# A minibinder against an ArsR family regulator, edit by edit

The starting design is a helical, 74-residue minibinder that rests its first and third helices against a mostly helical surface of its target, an ArsR family transcriptional regulator.

Target sequence: MDRQTAEQLAKLLKAVADPARLQLLALINSSPGKSACACDLTQPLGLSQPTVSHHLKVLKEAGIVDREQRGTWAWFSINQSRLQQIAQALA

Starting design: MTPMELVKAWASKEISGAEYARRMEPMLDEVREYSEEEAKKAEEEGDEVAYKIAKGLYFIHYLIYIIEKDKAEQ

Computed backbone of the complex, before any changes:
Amino acid sequence: MDRQTAEQLAKLLKAVADPARLQLLALINSSPGKSACACDLTQPLGLSQPTVSHHLKVLKEAGIVDREQRGTWAWFSINQSRLQQIAQALA
Amino acid sequence: MTPMELVKAWASKEISGAEYARRMEPMLDEVREYSEEEAKKAEEEGDEVAYKIAKGLYFIHYLIYIIEKDKAEQ
Repeated sequence: MDRQTAEQLAKLLKAVADPARLQLLALINSSPGKSACACDLTQPLGLSQPTVSHHLKVLKEAGIVDREQRGTWAWFSINQSRLQQIAQALA
Repeated sequence: MTPMELVKAWASKEISGAEYARRMEPMLDEVREYSEEEAKKAEEEGDEVAYKIAKGLYFIHYLIYIIEKDKAEQ
């Protein structure tokens, strides 16, 4: 693995290496249609909306979730091809 | 087959997602312990890149596992 790939992988893995962000990803994955409104993610985790929004922004900037605006609320889904890229880089 | 070999096989489509989930489930504690040990070693060596990779190993193995387990149960 070359240095540039290792640095990109480290950034991606840092984005998922957080218990709250993993819980958010698990909630999104268990949601109908594999998509969740940011508004529905606060109560299950006991987190404030600003905290949830921050974590979702970190995940989006890493490319791990995709964001779609649906009216008032943003909806988030897991980018599975990004996960496949991460897995291939680890191999 | 090691946990890393399972991830590789999943990524190259050599095994199905259901097979990955089935084989990975009993290994998750082992991966967590390995991830913690490697992160500790990287920290002692001052290797920040290795540290970030090691810290994330458990989470990525587990994330793929929950995705593929959920698909298999549908």

Binder helix 3 lays Ile53, Phe59, Ile60 and Leu63 along a hydrophobic strip that includes the target's Leu9, Leu13, Leu22 and Leu25. Helix 1 covers the target's C-terminal stretch, from Gln84 to Ala91.

All structures and outcomes here are predictions, however plausible, and none has been measured. Each candidate is built on and compared with the template, meaning the best design so far.

## Helix 3 along the hydrophobic strip

L63F is inferior by the score. The binder's leucine nestles among target Leu22, Leu25 and Leu83, whereas the candidate cannot be placed reliably. A rigid ring is probably too bulky for this pocket.

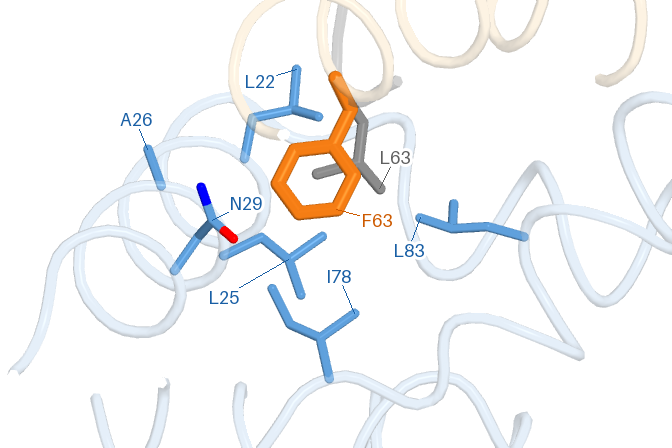
L63F, with the old side chain gray, the new one orange, and target residues including Leu22, Leu25 and Leu83 blue. Each close-up shows one of several predicted models, with close polar atoms joined by dashes; only those that persist from model to model count as bonds in the text.

D70Y also scores as inferior. Asp70, near the end of helix 3, forms a salt bridge with target Lys34. Tyrosine cannot supply that negative charge, which may be why no dependable binding mode emerges.

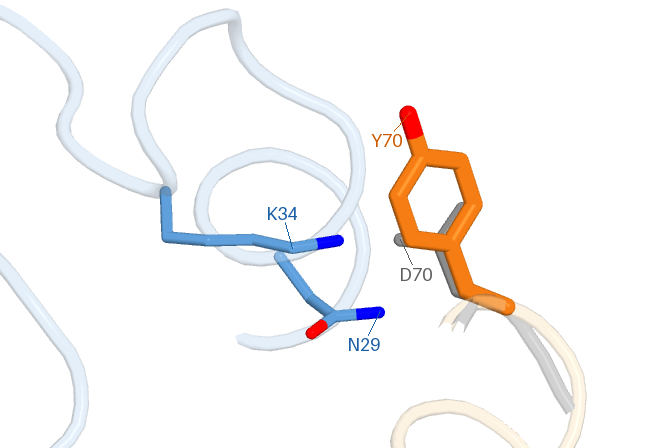
D70Y laid onto the earlier design's pose, beside target Asn29 and Lys34.

With I53F, the score is again inferior. The binder's isoleucine fits against target Leu9, Ala10 and Leu13. The new complex is uncertain, but an aromatic ring may crowd two closely set helices.

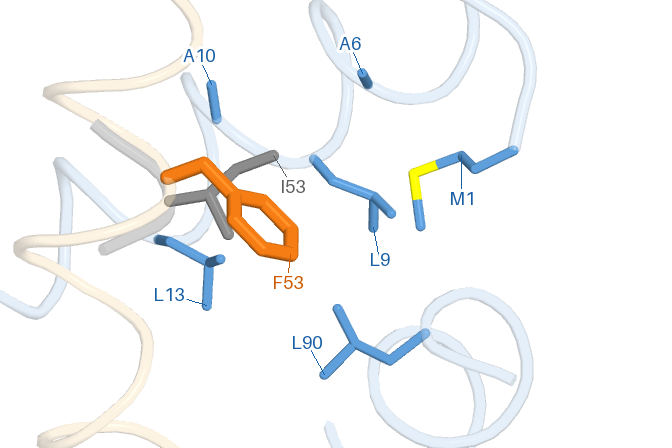
I53F facing target Leu9, Ala10 and Leu13.

F59M gives a candidate inferior by the score. The binder's ring lies across target Val16 through Pro19 and reaches Leu22. Methionine is also nonpolar, though more flexible, and without a trustworthy structure the cause stays open.

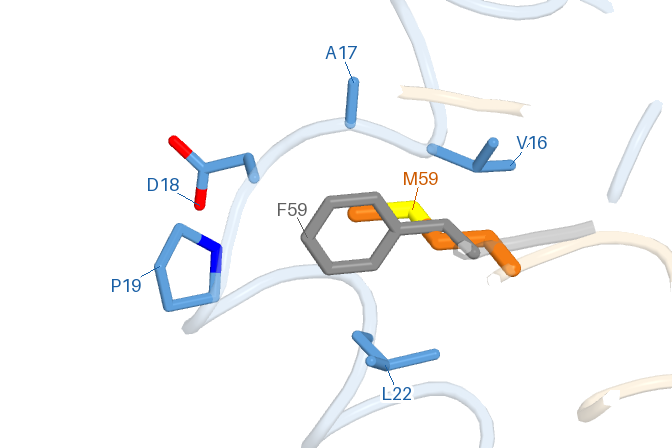
F59M near target Val16, Ala17, Asp18, Pro19 and Leu22.

The score rates L57D inferior. Binder Leu57 leans on target Leu90, and a carboxylate there would likely shed water without gaining a charged partner. How this candidate docks is unresolved, and the starting design remains the template.

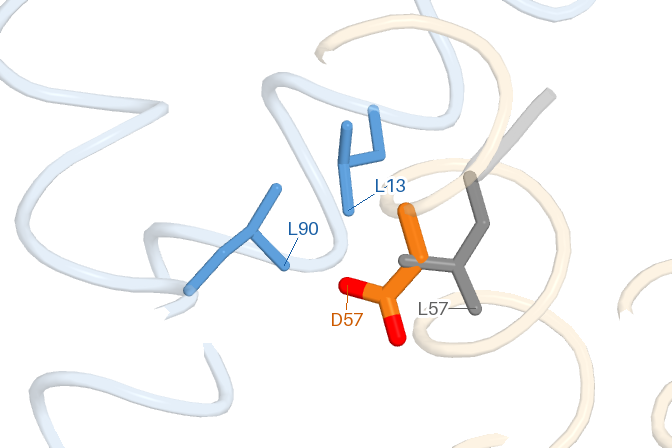
L57D laid onto the earlier design's pose, with target Leu13 and Leu90.

## Helix 3 and its charged neighbours

K52Y is superior by the score and becomes the template. Both side chains lie against target Ala10 and Lys14, but tyrosine does so without putting a positive charge beside that lysine, which plausibly relieves repulsion. Elsewhere, binder Asp47 gains a salt bridge to target Arg3, while binder Val49 and Ile60 pick up target Ala10 and Val16, respectively.

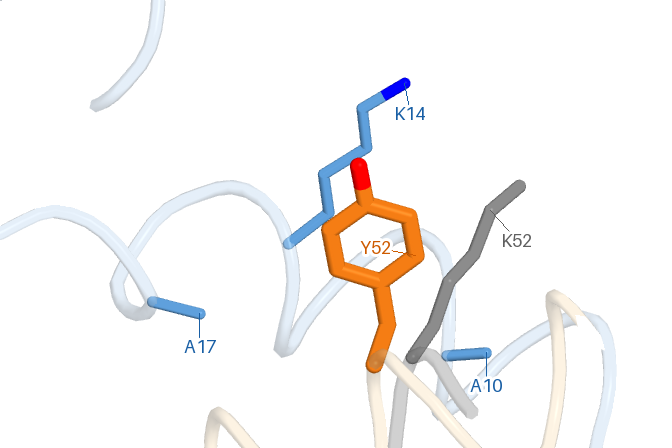
K52Y beside target Ala10, Lys14 and Ala17.

D70V is far inferior by the score. Valine cannot keep the salt bridge to target Lys34, and the binder's placement becomes doubtful. Two very different neutral replacements have now lost ground, suggesting that the charge matters.

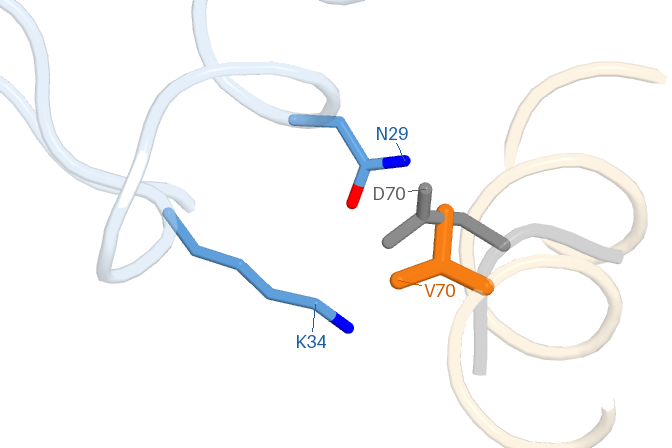
D70V next to target Asn29 and Lys34.

For V49R, the score is inferior by a wide margin. Val49, early in helix 3, tucks among target Arg3, Ala6, Glu7 and Ala10. No convincing arrangement is found with arginine, which may be too long for the niche and repelled by target Arg3, despite the nearby glutamate.

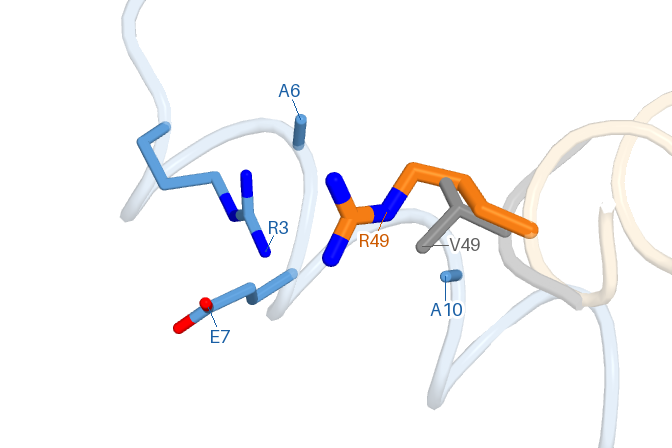
V49R among target Arg3, Ala6, Glu7 and Ala10.

## The end of helix 1 and the middle of helix 3

S12N+F59D scores as superior, and both edits carry forward. Binder Ser12 has no steady partner, and its asparagine replacement only grazes target Gln88. Binder Asp59 trades the ring's broad packing for light contact with target Val16, Ala17 and Leu22.

Other contacts shift too: binder Tyr52 reaches target Ala17, binder Ile60 exchanges target Val16 for Ala87, and binder Val7 and Ala11 ease away from that same Ala87. None of this clearly explains the gain, and neither edit can be credited alone.

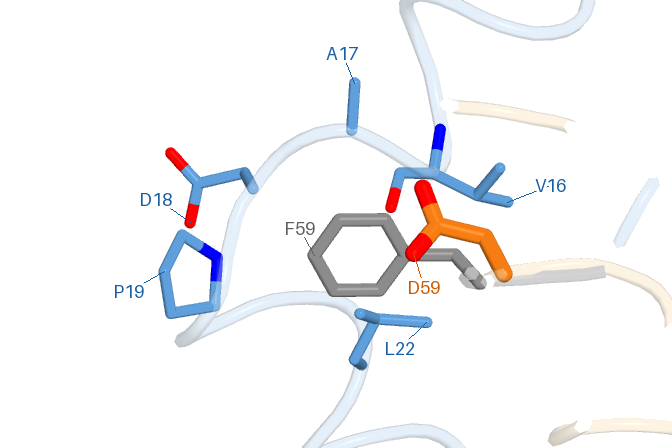
F59D, from S12N+F59D, near target Val16, Ala17 and Leu22.

A11Q comes out far inferior by the score. Binder Ala11 sits directly against target Gln88, where a longer side chain probably pushes the helices apart. The candidate's structure is too uncertain to confirm this.

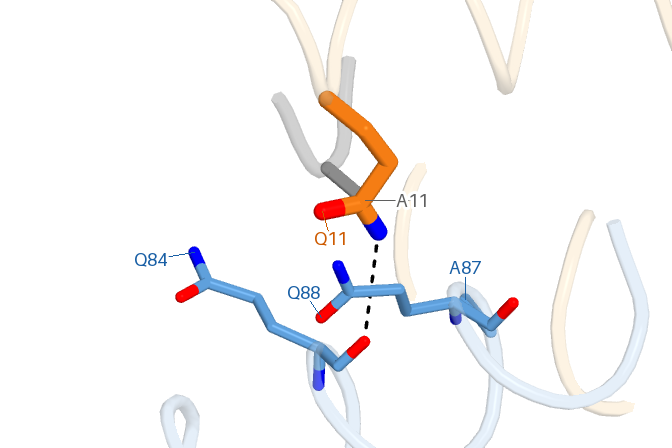
A11Q facing target Gln84, Ala87 and Gln88.

K55L scores about level with the template and is not kept. Either side chain at this helix 3 position touches target Ala17, so the charge seems dispensable. Changes elsewhere may cancel out: among them, binder Tyr62 gains contact with target Leu22, while binder Glu48 loses its salt bridge to target Lys14.

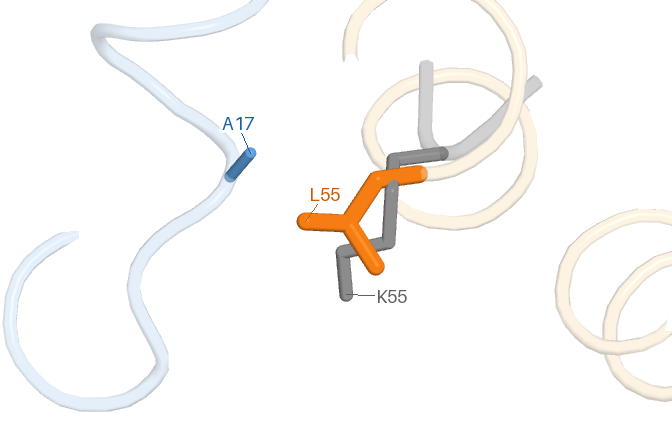
K55L beside target Ala17.

A11S leaves the score essentially unchanged, so alanine stays. Serine keeps the packing against target Gln88 and adds a backbone hydrogen bond with it, and binder Leu63 picks up target Val16. Being nearly as small as alanine likely lets serine fit.

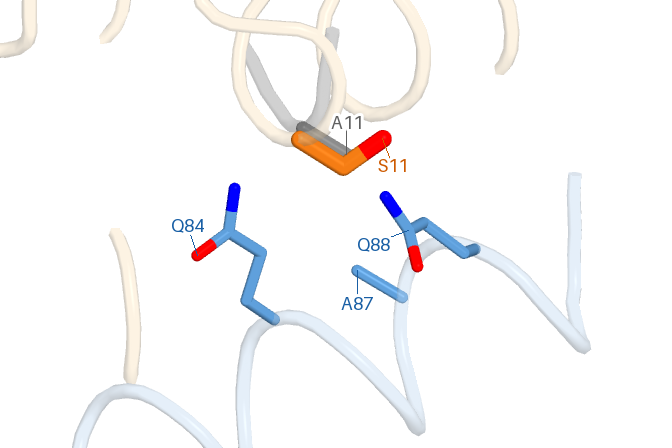
A11S with target Gln84, Ala87 and Gln88.

By the score, A11R is far inferior. Alanine's compact contact with target Gln88 gives way to a complex with no reliable geometry. Read alongside glutamine and serine, this points to a limit on size more than on polarity.

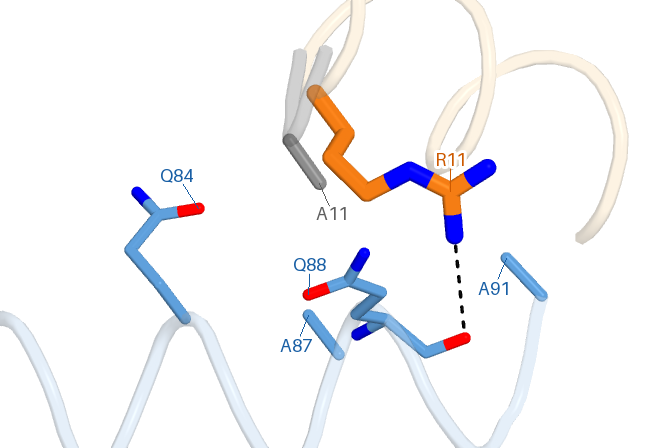
A11R near target Gln84, Ala87, Gln88 and Ala91.

## Packing against the target's terminal helices

V7L is far superior by the score and joins the template. Val7 in helix 1 only brushes target Ala87, whereas leucine settles against both Ala87 and Leu90. Binder Ala11 also regains its contact with target Ala87. The extra reach probably fills a hydrophobic gap, and leucine's greater preference for helices may help.

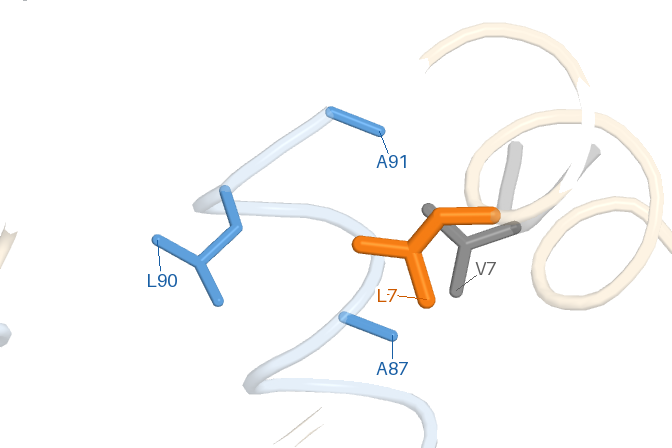
V7L facing target Ala87, Leu90 and Ala91.

Y52L ranks as inferior by the score. Leucine holds on to target Ala10 and Lys14 but misses Ala17, suggesting that the ring's span is useful. Binder Glu48 loses its salt bridge to target Lys14, and binder Ala11 its backbone hydrogen bond to target Gln84. New contacts from binder Asn12 and Ile53 apparently do not compensate.

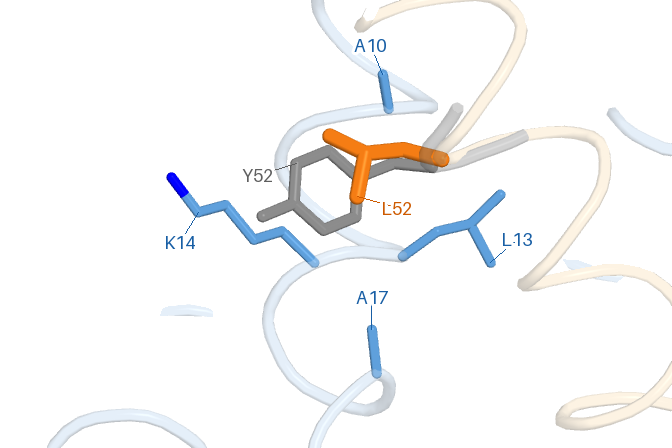
Y52L beside target Ala10, Leu13, Lys14 and Ala17.

I53L is about even on the score and is not adopted. The binder's isoleucine here touches target Ala6, Leu9 and Ala10, while leucine retains only Leu9. The position seems to tolerate an aliphatic residue of the same size better than the larger phenylalanine.

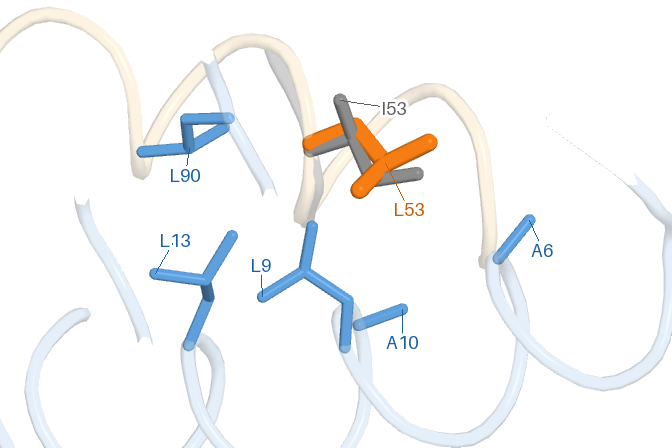
I53L near target Ala6, Leu9 and Ala10.

The Y52Q candidate is inferior by the score. Like leucine, glutamine contacts target Ala10 and Lys14 without reaching Ala17. The same bonds from binder Glu48 and Ala11 disappear, as does the salt bridge from binder Asp47 to target Arg3, despite some gains elsewhere. Tyrosine therefore appears to offer more than a neutral replacement for lysine.

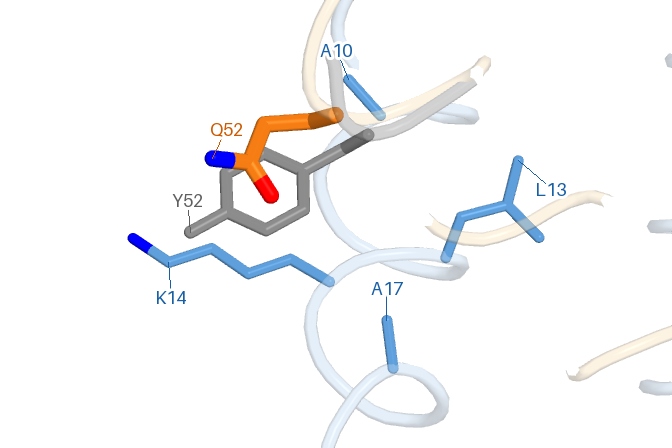
Y52Q with target Ala10, Leu13, Lys14 and Ala17.

## Around target Gln84 and Lys34

K13R makes no real difference to the score, so the template keeps lysine. In this binder loop, arginine turns a glancing contact with target Gln84 into a hydrogen bond, and binder Met4 and Asn12 gain contacts too. A bond at the rim may be worth little because water competes for it.

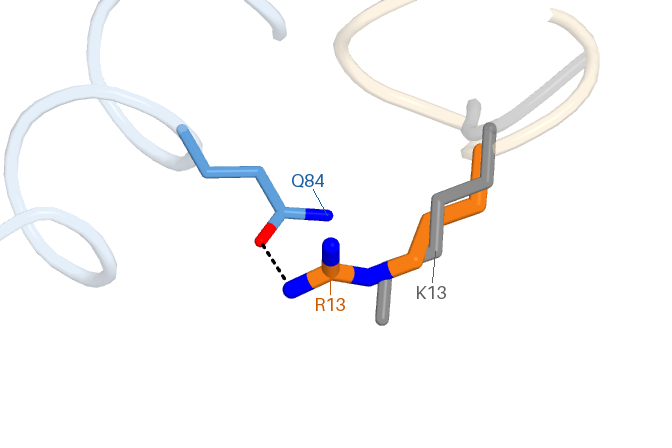
K13R beside target Gln84.

W10L+D70V proves far inferior by the score. The edits remove both the tryptophan that covers target Gln84 and Ala87 and the aspartate paired with target Lys34, leaving the docking uncertain. D70V alone is already very costly on an earlier template, so the effect of W10L cannot be separated out.

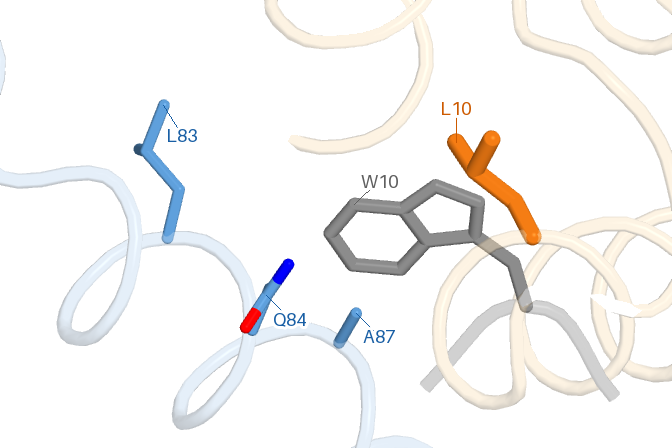
W10L, from W10L+D70V, near target Leu83, Gln84 and Ala87.

## The whole interface

The best design overall carries V7L+S12N+K52Y+F59D. It is far superior to the start by the score, and its interface is predicted with confidence.

Final design: MTPMELLKAWANKEISGAEYARRMEPMLDEVREYSEEEAKKAEEEGDEVAYYIAKGLYDIHYLIYIIEKDKAEQ

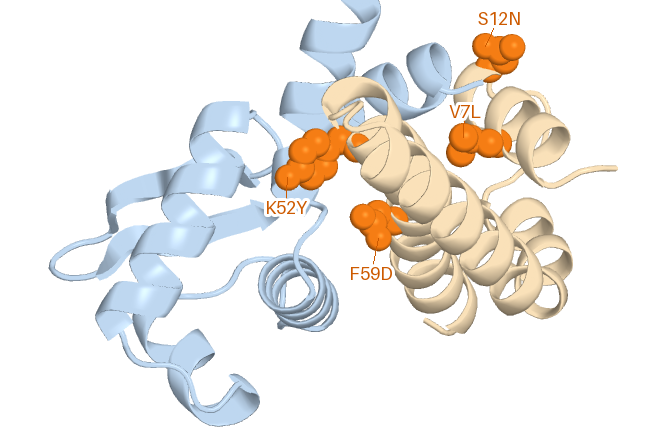
The final complex, with the target pale blue, the binder pale orange and the side chains changed by V7L+S12N+K52Y+F59D as orange spheres.

On binder helix 3, the predictions favor aliphatic residues of moderate size: Val49 and isoleucine or leucine at 53 against the target's first helix, a nonpolar Leu57, and Leu63 against target Leu25 and Leu83. Binder Ile60, Ile66 and Ile67 extend this face but are untested. The predictions also favor tyrosine at 52, spanning target Ala10, Lys14 and Ala17, and aspartate at 70 opposite target Lys34. Binder Asp59 is supported only in combination with Asn12.

On helix 1, they favor leucine at 7, long enough to reach target Ala87 and Leu90, and a small alanine or serine at 11. The things to avoid in the binder are long side chains at 11, arginine at 49, phenylalanine at 53 or 63, a positive charge at 52, a negative charge at 57, and loss of the acid at 70.